The target is a GYD domain-containing protein from a Chloroflexota bacterium.

Target sequence: MSTRVALIVIGTFKQDWFGLAPVAQSDFVARVGKIADAAGLEPQTGYRLTATPGAFLEVWEGADRTAVDQAVRELQAMGYTRYIDARWLIGEREVGEPKVRASRSTNGPKVRRR

Starting nanobody, numbered sequentially along the chain: QVQLQESGGGLVQAGGSLRLSCAASGRTSGIYEMAWFRQTPGKEREFVAAIFWFLPNTLYADSVKGRLTISRGNAKNTVSLQMNVLKPDDTAVYYCAAGQYLPDGNTVYWGQGTQVTVSS

The two are predicted to dock like this:
Amino acid sequence: MSTRVALIVIGTFKQDWFGLAPVAQSDFVARVGKIADAAGLEPQTGYRLTATPGAFLEVWEGADRTAVDQAVRELQAMGYTRYIDARWLIGEREVGEPKVRASRSTNGPKVRRR
Amino acid sequence: QVQLQESGGGLVQAGGSLRLSCAASGRTSGIYEMAWFRQTPGKEREFVAAIFWFLPNTLYADSVKGRLTISRGNAKNTVSLQMNVLKPDDTAVYYCAAGQYLPDGNTVYWGQGTQVTVSS
Repeated sequence: MSTRVALIVIGTFKQDWFGLAPVAQSDFVARVGKIADAAGLEPQTGYRLTATPGAFLEVWEGADRTAVDQAVRELQAMGYTRYIDARWLIGEREVGEPKVRASRSTNGPKVRRR
Repeated sequence: QVQLQESGGGLVQAGGSLRLSCAASGRTSGIYEMAWFRQTPGKEREFVAAIFWFLPNTLYADSVKGRLTISRGNAKNTVSLQMNVLKPDDTAVYYCAAGQYLPDGNTVYWGQGTQVTVSS
């Protein structure tokens, strides 16, 4: 059983990004996509984060940790962080069963809850 | 090859709304950008909006900012264009386009288009 690996990018676009002409922005995204595709990373979802202008979250998924680690190195080498302040998180798909906890009795003094 | 299928066009009164959708099928690996263009008879296609897959960035033509919204659709390799406060000048054939990465260079695919007609 192979465990898929997620690459989560939490980023904020830097001011220099907004100074790029649209064709230059498109070219940059194409280069990011080339690296991701070569590493077998598939985009899963993306969000604009509302607390900070220009902040975002992207989730990509790949076959294993080695592919993801290589992609991060290549993205950094091509200048990804020139336009994006990025935090990289790597996770494995969770596999597990829900657990049900037993109730407990409170016959004694009041127990604070919350 | 990638096939693009637009839907959602139609006739609407000025001030009304429409939602266009476009789905990519076929060999879709490597799609990194999808966009909407529009064309009126006798004019060249003009850019409307674009969305990127690997960075959540959107681009809009100035003429549509604040009224049209491009977003990723619910299905993989699908985009939507929500069109609000429509004006007669928005009447056009709307084309979906996709940029795909291939080993021998990037390729752009076009849909067949969907008609949007805004009556006064």

All structures and binding effects here are computed, and only experiment could confirm them.

Consider p.Phe54Asp with p.Leu55Ser in the binder's CDR2. Phe54 lies against target Gly33, Ala36, Pro43 and Trp60, and Leu55 against target Phe28, Val29, Phe56, Tyr80 and Ile84. The pair is predicted to worsen binding. The mutant has no reliable pose, probably because small polar groups cannot cover such a greasy surface.

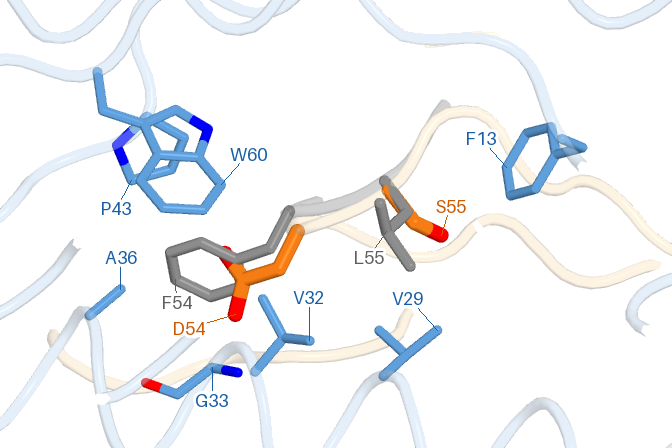
Edits p.Phe54Asp and p.Leu55Ser overlaid on the parent's pose, with old side chains gray, new ones orange and target residues, including Val29 and Trp60, blue. Only one of the repeated predictions is pictured each time, with dashes for its possible hydrogen bonds; the discussion ignores those that don't recur across predictions.

The edits p.Ser29Ala, p.Phe54Met and p.Tyr101Lys alter Phe54 along with CDR1 Ser29, which grazes target Asp37, and CDR3 Tyr101, which rests on target Ala30, Gly33 and Lys34. Applied to this binder, they yield looser predicted binding. Docking is uncertain, but two rings are gone, and the new lysine may be repelled by target Lys34.

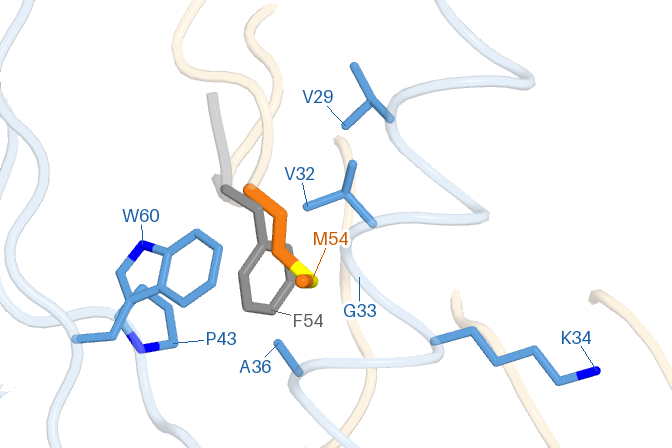
Edit p.Phe54Met overlaid on the parent's pose, near target Gly33, Pro43 and Trp60.

With p.Leu55Glu and p.Asn106His, the binder changes Leu55 in its hydrophobic patch and CDR3 Asn106, which just reaches target Ala30. These edits disfavor binding in the model. No pose is convincing, and burying a carboxylate among nonpolar side chains is the likely cost.

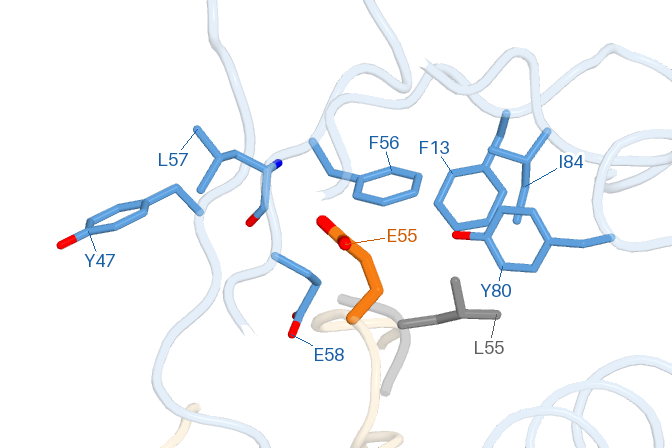
Edit p.Leu55Glu overlaid on the parent's pose, near target Phe56, Glu58 and Ile84.

The p.Gly30Tyr, p.Phe54Thr, p.Leu55Val mutant replaces a CDR1 glycine that brushes target Asp37, plus both hydrophobic CDR2 residues. Its affinity is estimated to be lower than that of the parent sequence. Its placement is unresolved; short, branched side chains may not reach as far as the originals.

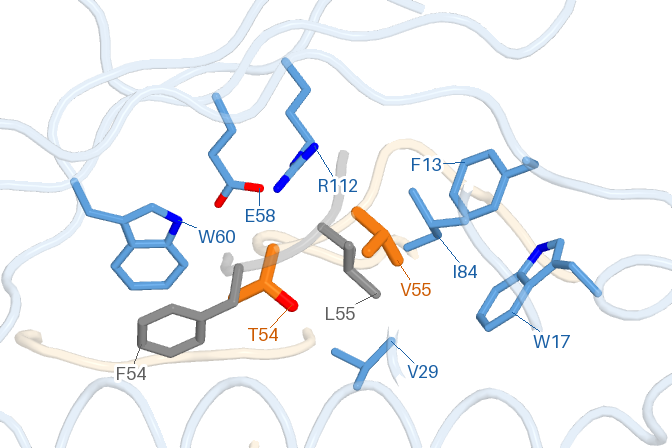
Edits p.Phe54Thr and p.Leu55Val with target Val29, Trp60 and Ile84.

Consider p.Phe54Lys with p.Leu55Tyr, at the sites facing target Trp60 and Phe56 respectively. This combination tends to worsen computed binding. Without a dependable pose, I can only suspect that a charge suits the first site poorly and a bulky ring the second.

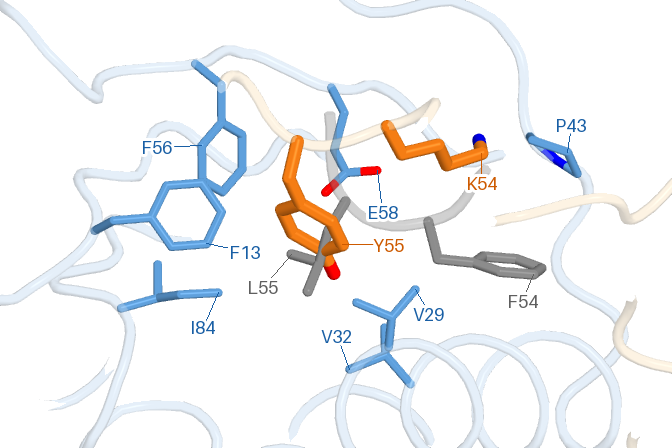
Edits p.Phe54Lys and p.Leu55Tyr with target Val29, Pro43 and Phe56.

The edits p.Trp53Ser, p.Leu55Phe and p.Gly99Phe change Trp53, which leans on target Pro43, the patch-filling Leu55, and a CDR3 glycine with no stable contact. Together they yield a binder expected to be looser. The mutant does not dock clearly, and either the lost tryptophan or the added bulk could be responsible.

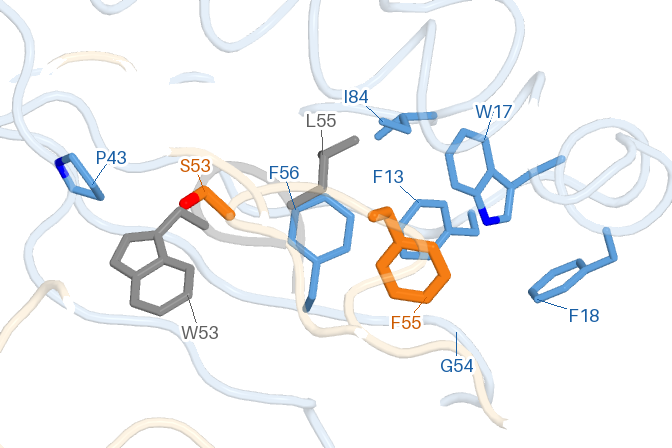
Edits p.Trp53Ser and p.Leu55Phe overlaid on the parent's pose, near target Pro43, Phe56 and Ile84.

Within CDR2, p.Phe52Ile and p.Phe54Tyr alter the ring lying on target Ser26 and Val29 and the ring beside target Trp60. They are predicted to disfavor binding. The pose is uncertain, though isoleucine loses a flat face and the tyrosine hydroxyl may lack room or a partner.

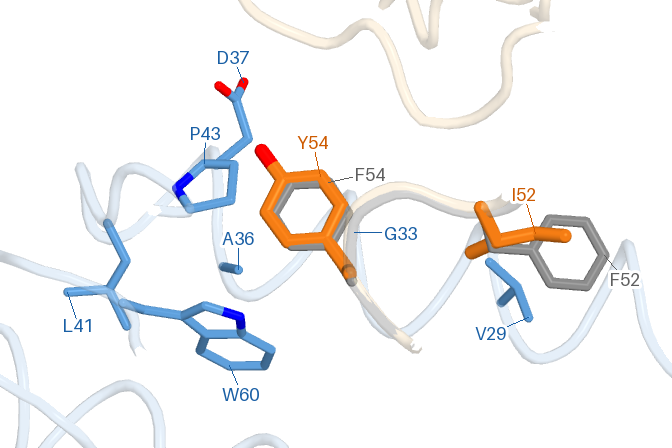
Edits p.Phe52Ile and p.Phe54Tyr with target Val29, Ala36 and Trp60.

The p.Gly30Asp, p.Phe54Met mutant edits the glycine near target Asp37 and the ring spanning target Gly33 to Trp60. Its estimated affinity falls below that of the parent sequence. No trustworthy pose emerges. The two aspartates might repel, and methionine may be a poor substitute for a rigid ring.

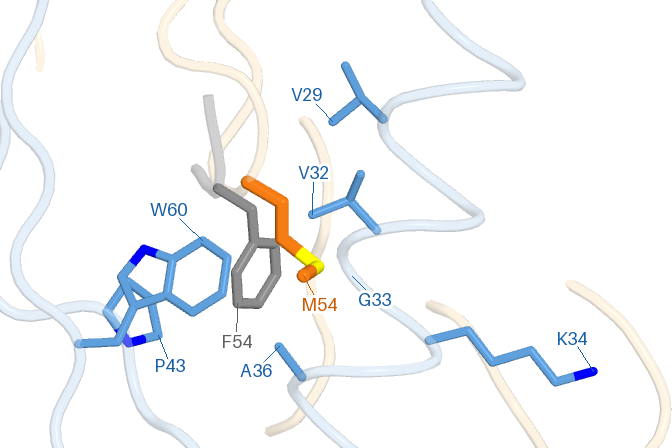
Edit p.Phe54Met overlaid on the parent's pose, near target Gly33, Ala36 and Trp60.

Consider p.Tyr32Thr with p.Phe54Asn, which remove the CDR1 ring touching target Ala30 and the CDR2 ring touching target Ala36 and Trp60. Modelled binding worsens. The binder finds no definite position, plausibly because both replacements bury less nonpolar surface.

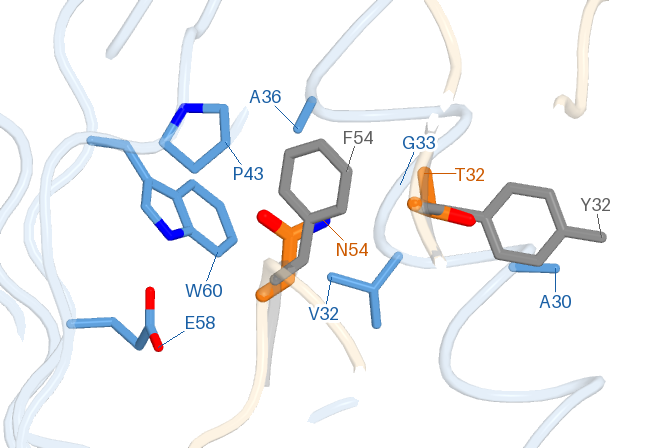
Edits p.Tyr32Thr and p.Phe54Asn with target Ala30, Ala36 and Trp60.

The edits p.Phe52Tyr and p.Gln100Lys change the ring on target Ser26 and Val29 and a CDR3 glutamine with no lasting contact. Applied to this binder, they yield tighter predicted binding, and the mutant becomes the parent sequence. Tyr52 keeps its contact with target Val29 and hydrogen-bonds to Ser26, while Lys100 forms a salt bridge with target Asp37. The pose shifts, bringing binder Tyr32 onto target Pro43 and binder Asn57 onto target Val29. Either new polar interaction could explain the gain.

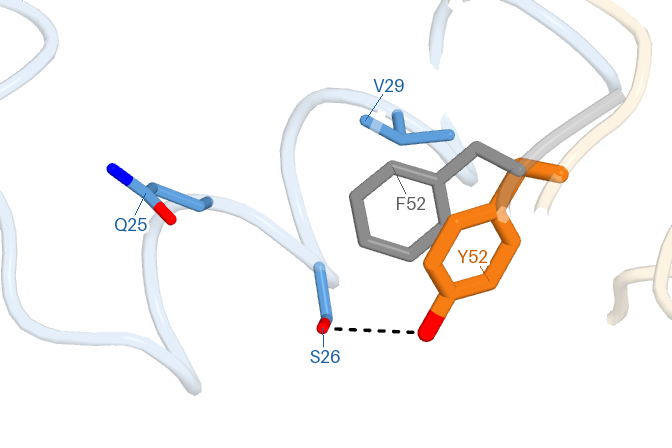
Edit p.Phe52Tyr with target Gln25, Ser26 and Val29.

Now take p.Ser29Ala, p.Leu55Asn and p.Pro56Leu. Binder Ser29 skims target Glu42, Leu55 fills its patch, now including target Val32, and Pro56 sits against target Phe13, Phe56 and Glu58. These edits strongly disfavor computed binding. There is no credible pose; asparagine is polar, and losing the proline may loosen the loop.

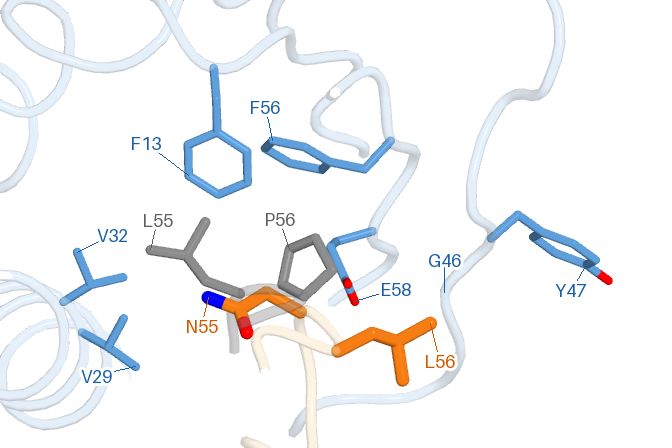
Edits p.Leu55Asn and p.Pro56Leu overlaid on the parent's pose, near target Phe13, Val29 and Phe56.

The p.Tyr52Phe, p.Pro103Leu mutant removes the hydroxyl bonded to target Ser26 and a CDR3 proline that makes no steady contact. Its affinity is estimated to be lower than that of the parent sequence. The pose is poorly defined, and the missing hydrogen bond or a more flexible CDR3 could contribute.

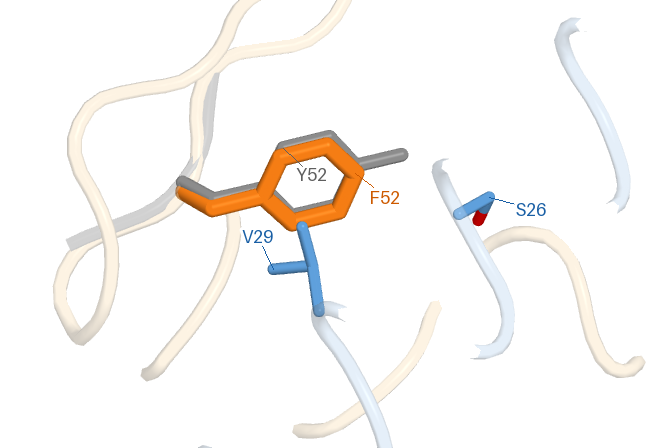
Edit p.Tyr52Phe with target Ser26 and Val29.

Consider p.Tyr52Phe and p.Pro103Leu again, now with p.Asn106Asp, at another CDR3 position lacking a stable contact. Predicted binding improves greatly, and this becomes the parent sequence. Phe52 rests on target Ser26 and Val29, while neither Leu103 nor Asp106 holds the target. Binder Tyr32 gains contact with target Glu42, the Phe54 backbone hydrogen-bonds to target Trp60, and Lys100 lies against target Asp37, though Leu55 leaves target Phe28.

Only p.Asn106Asp separates this mutant from the previous one, so it makes the difference in this background. Direct contacts do not explain why; an effect on loop shape or electrostatics is possible.

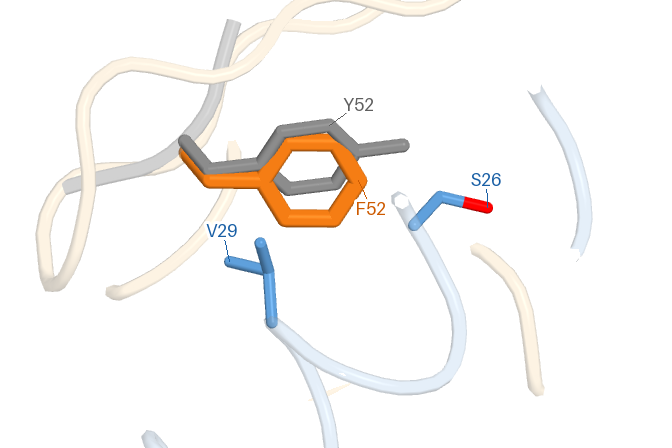
Edit p.Tyr52Phe beside target Ser26 and Val29.

The edits p.Phe54Met and p.Asn57Phe replace the ring now touching target Gly33, Ala36, Leu41, Glu42, Pro43 and Trp60, and the asparagine on target Val29. They yield a much looser binder in the prediction. Phe57 reaches target Trp17, Gln25, Ser26 and Val29, but Met54 keeps only Gly33 and Trp60, without the backbone bond. Binder Gly30 and Tyr32 both lose target Glu42. The added surface apparently cannot compensate.

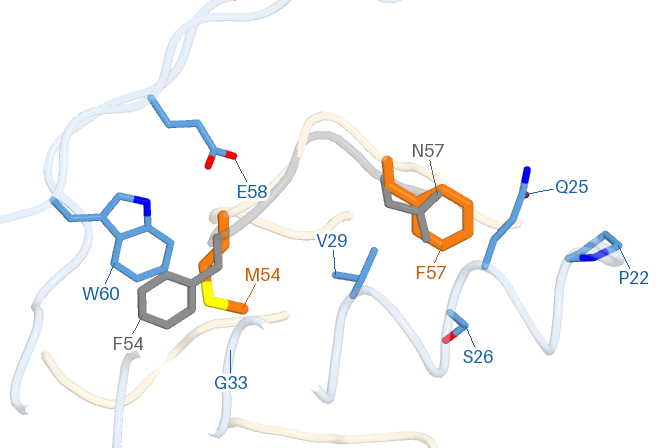
Edits p.Phe54Met and p.Asn57Phe with target Ser26, Val29, Gly33 and Trp60.

With p.Phe54Tyr, p.Leu55Gly and p.Asp104Ser, the binder alters both hydrophobic CDR2 residues and the CDR3 aspartate that forms a salt bridge with target Lys34. The set strongly disfavors modelled binding. No pose is dependable, but glycine would leave the patch empty and serine cannot supply the charge.

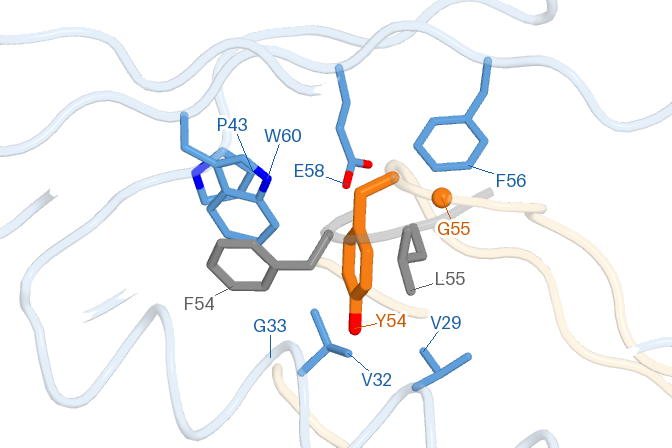
Edits p.Phe54Tyr and p.Leu55Gly with target Val32, Phe56 and Trp60.

The p.Gly30Pro, p.Leu55Pro mutant changes the glycine whose backbone hydrogen-bonds to target Glu42 and the leucine on target Val29, Val32, Phe56, Tyr80 and Ile84. Its estimated affinity is far below that of the parent sequence. Pro30 makes no stable contact, and Pro55 touches only target Phe13 and Phe56. The binder shifts, gaining contacts with target Pro22, Thr45 and Tyr47, while its Tyr32 loses hydrogen bonds to target Asp37 and Glu42. Proline restricts the backbone and lacks an amide hydrogen, which may disturb both loops.

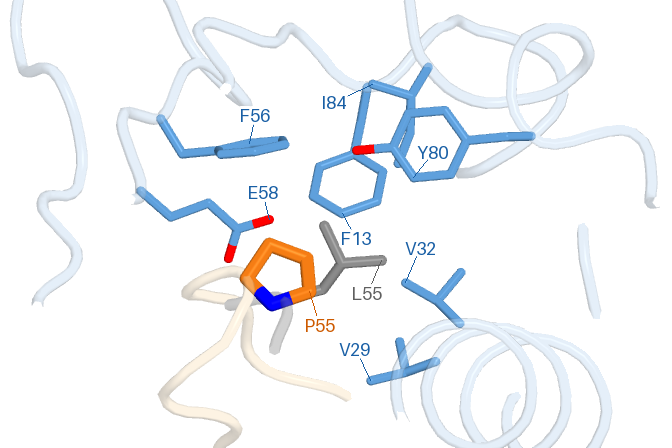
Edit p.Leu55Pro with target Phe13, Val29 and Phe56.

Consider p.Ile31Leu with p.Tyr101Phe. Binder Ile31 barely reaches target Pro43, while Tyr101 lies on target Lys34 and hydrogen-bonds to Asp37. The pair is predicted to improve binding and is carried into the parent sequence. Leu31 has no steady contact, and Phe101 covers target Gly33 and Lys34. The ring may sit better on the helix without its hydroxyl, since binder Tyr32 and Lys100 already engage Asp37, but neither edit is tested alone.

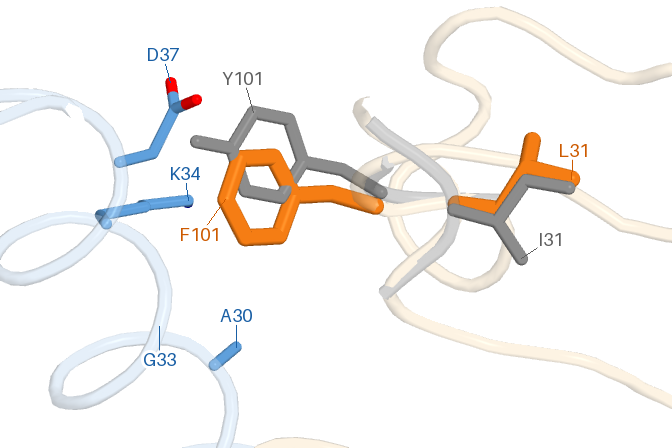
Edits p.Ile31Leu and p.Tyr101Phe with target Gly33, Lys34 and Asp37.

The edits p.Phe54Leu and p.Pro56Asn replace the ring between the target's helix and strands and the proline on target Phe13, Phe56 and Glu58. Applied here, they yield much looser computed binding. Leu54 touches target Val29, Val32 and Trp60, and Asn56 only grazes target Arg48 and Glu58. Binder Leu55 gains target Phe13 and a backbone bond to Glu58, but CDR1 loses target Glu42. CDR2 seems to resettle at its neighbor's expense.

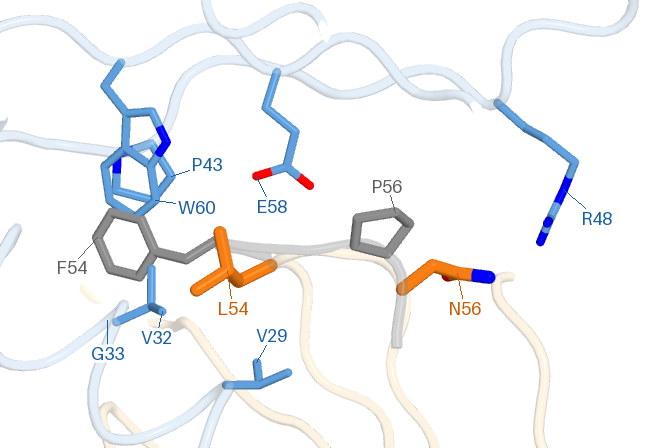
Edits p.Phe54Leu and p.Pro56Asn with target Val29, Glu58 and Trp60.

Now take p.Gly30Met, p.Tyr32His and p.Phe54Leu. Binder Gly30 bonds to target Glu42, Tyr32 bonds to target Asp37 and Glu42 while touching Pro43, and Phe54 bonds through its backbone to target Trp60. These edits are expected to disfavor binding strongly. Met30 has no lasting contact, His32 touches only target Gly33, and Leu54 lies on target Pro43, Thr45, Glu58 and Trp60. Binder Leu55 again gains target Phe13 and Glu58, but Trp53, Pro56 and Asn57 each lose contact. The smaller side chains probably cannot hold the original arrangement.

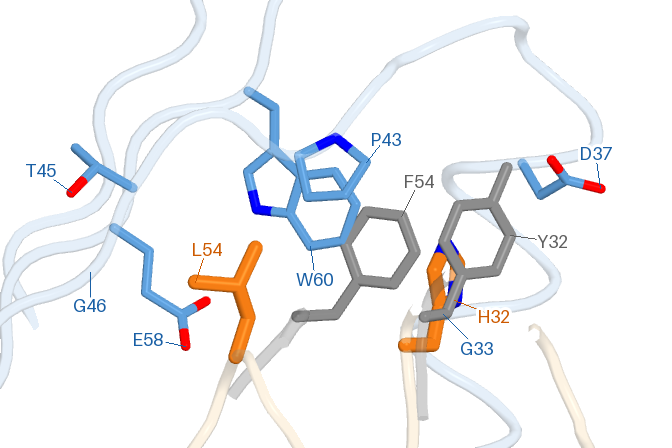
Edits p.Tyr32His and p.Phe54Leu with target Gly33, Asp37, Pro43 and Trp60.

The best design overall carries p.Ile31Leu, p.Gln100Lys, p.Tyr101Phe, p.Pro103Leu and p.Asn106Asp, with position 52 back at phenylalanine. It is predicted to bind far better than the starting nanobody, with a confidently modelled interface.

Final sequence: QVQLQESGGGLVQAGGSLRLSCAASGRTSGLYEMAWFRQTPGKEREFVAAIFWFLPNTLYADSVKGRLTISRGNAKNTVSLQMNVLKPDDTAVYYCAAGKFLLDGDTVYWGQGTQVTVSS

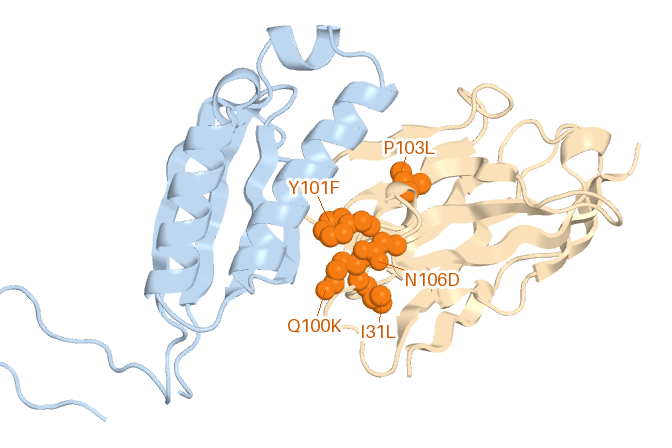
The final complex, with the target pale blue, the binder pale orange and side chains that differ from the start as orange spheres.

For this target, the predictions favor a hydrophobic CDR2 set between the helix and the strands. Binder Phe54 covers target Ala36, Pro43 and Trp60, Leu55 fits among target Val29, Val32, Phe56 and Ile84, and Pro56 meets target Phe13. Rings at binder positions 52 and 53 flank them, on target Val29 and Pro43. Every mutant altering position 54 or 55 fares worse, even with conservative replacements, although each also carries another edit.

Around that core, the models favor matched polar partners: binder Gly30 and Tyr32 for target Glu42, Tyr32 and Lys100 for target Asp37, Asp104 for target Lys34, and framework Arg72 for target Glu58. The best design also has a phenylalanine at 101 against the helix and an aspartate at 106, whose apparent benefit is indirect. The predictions argue against charged, polar, smaller or bulkier replacements at 54 and 55, and against edits that pull CDR1 away from target Glu42.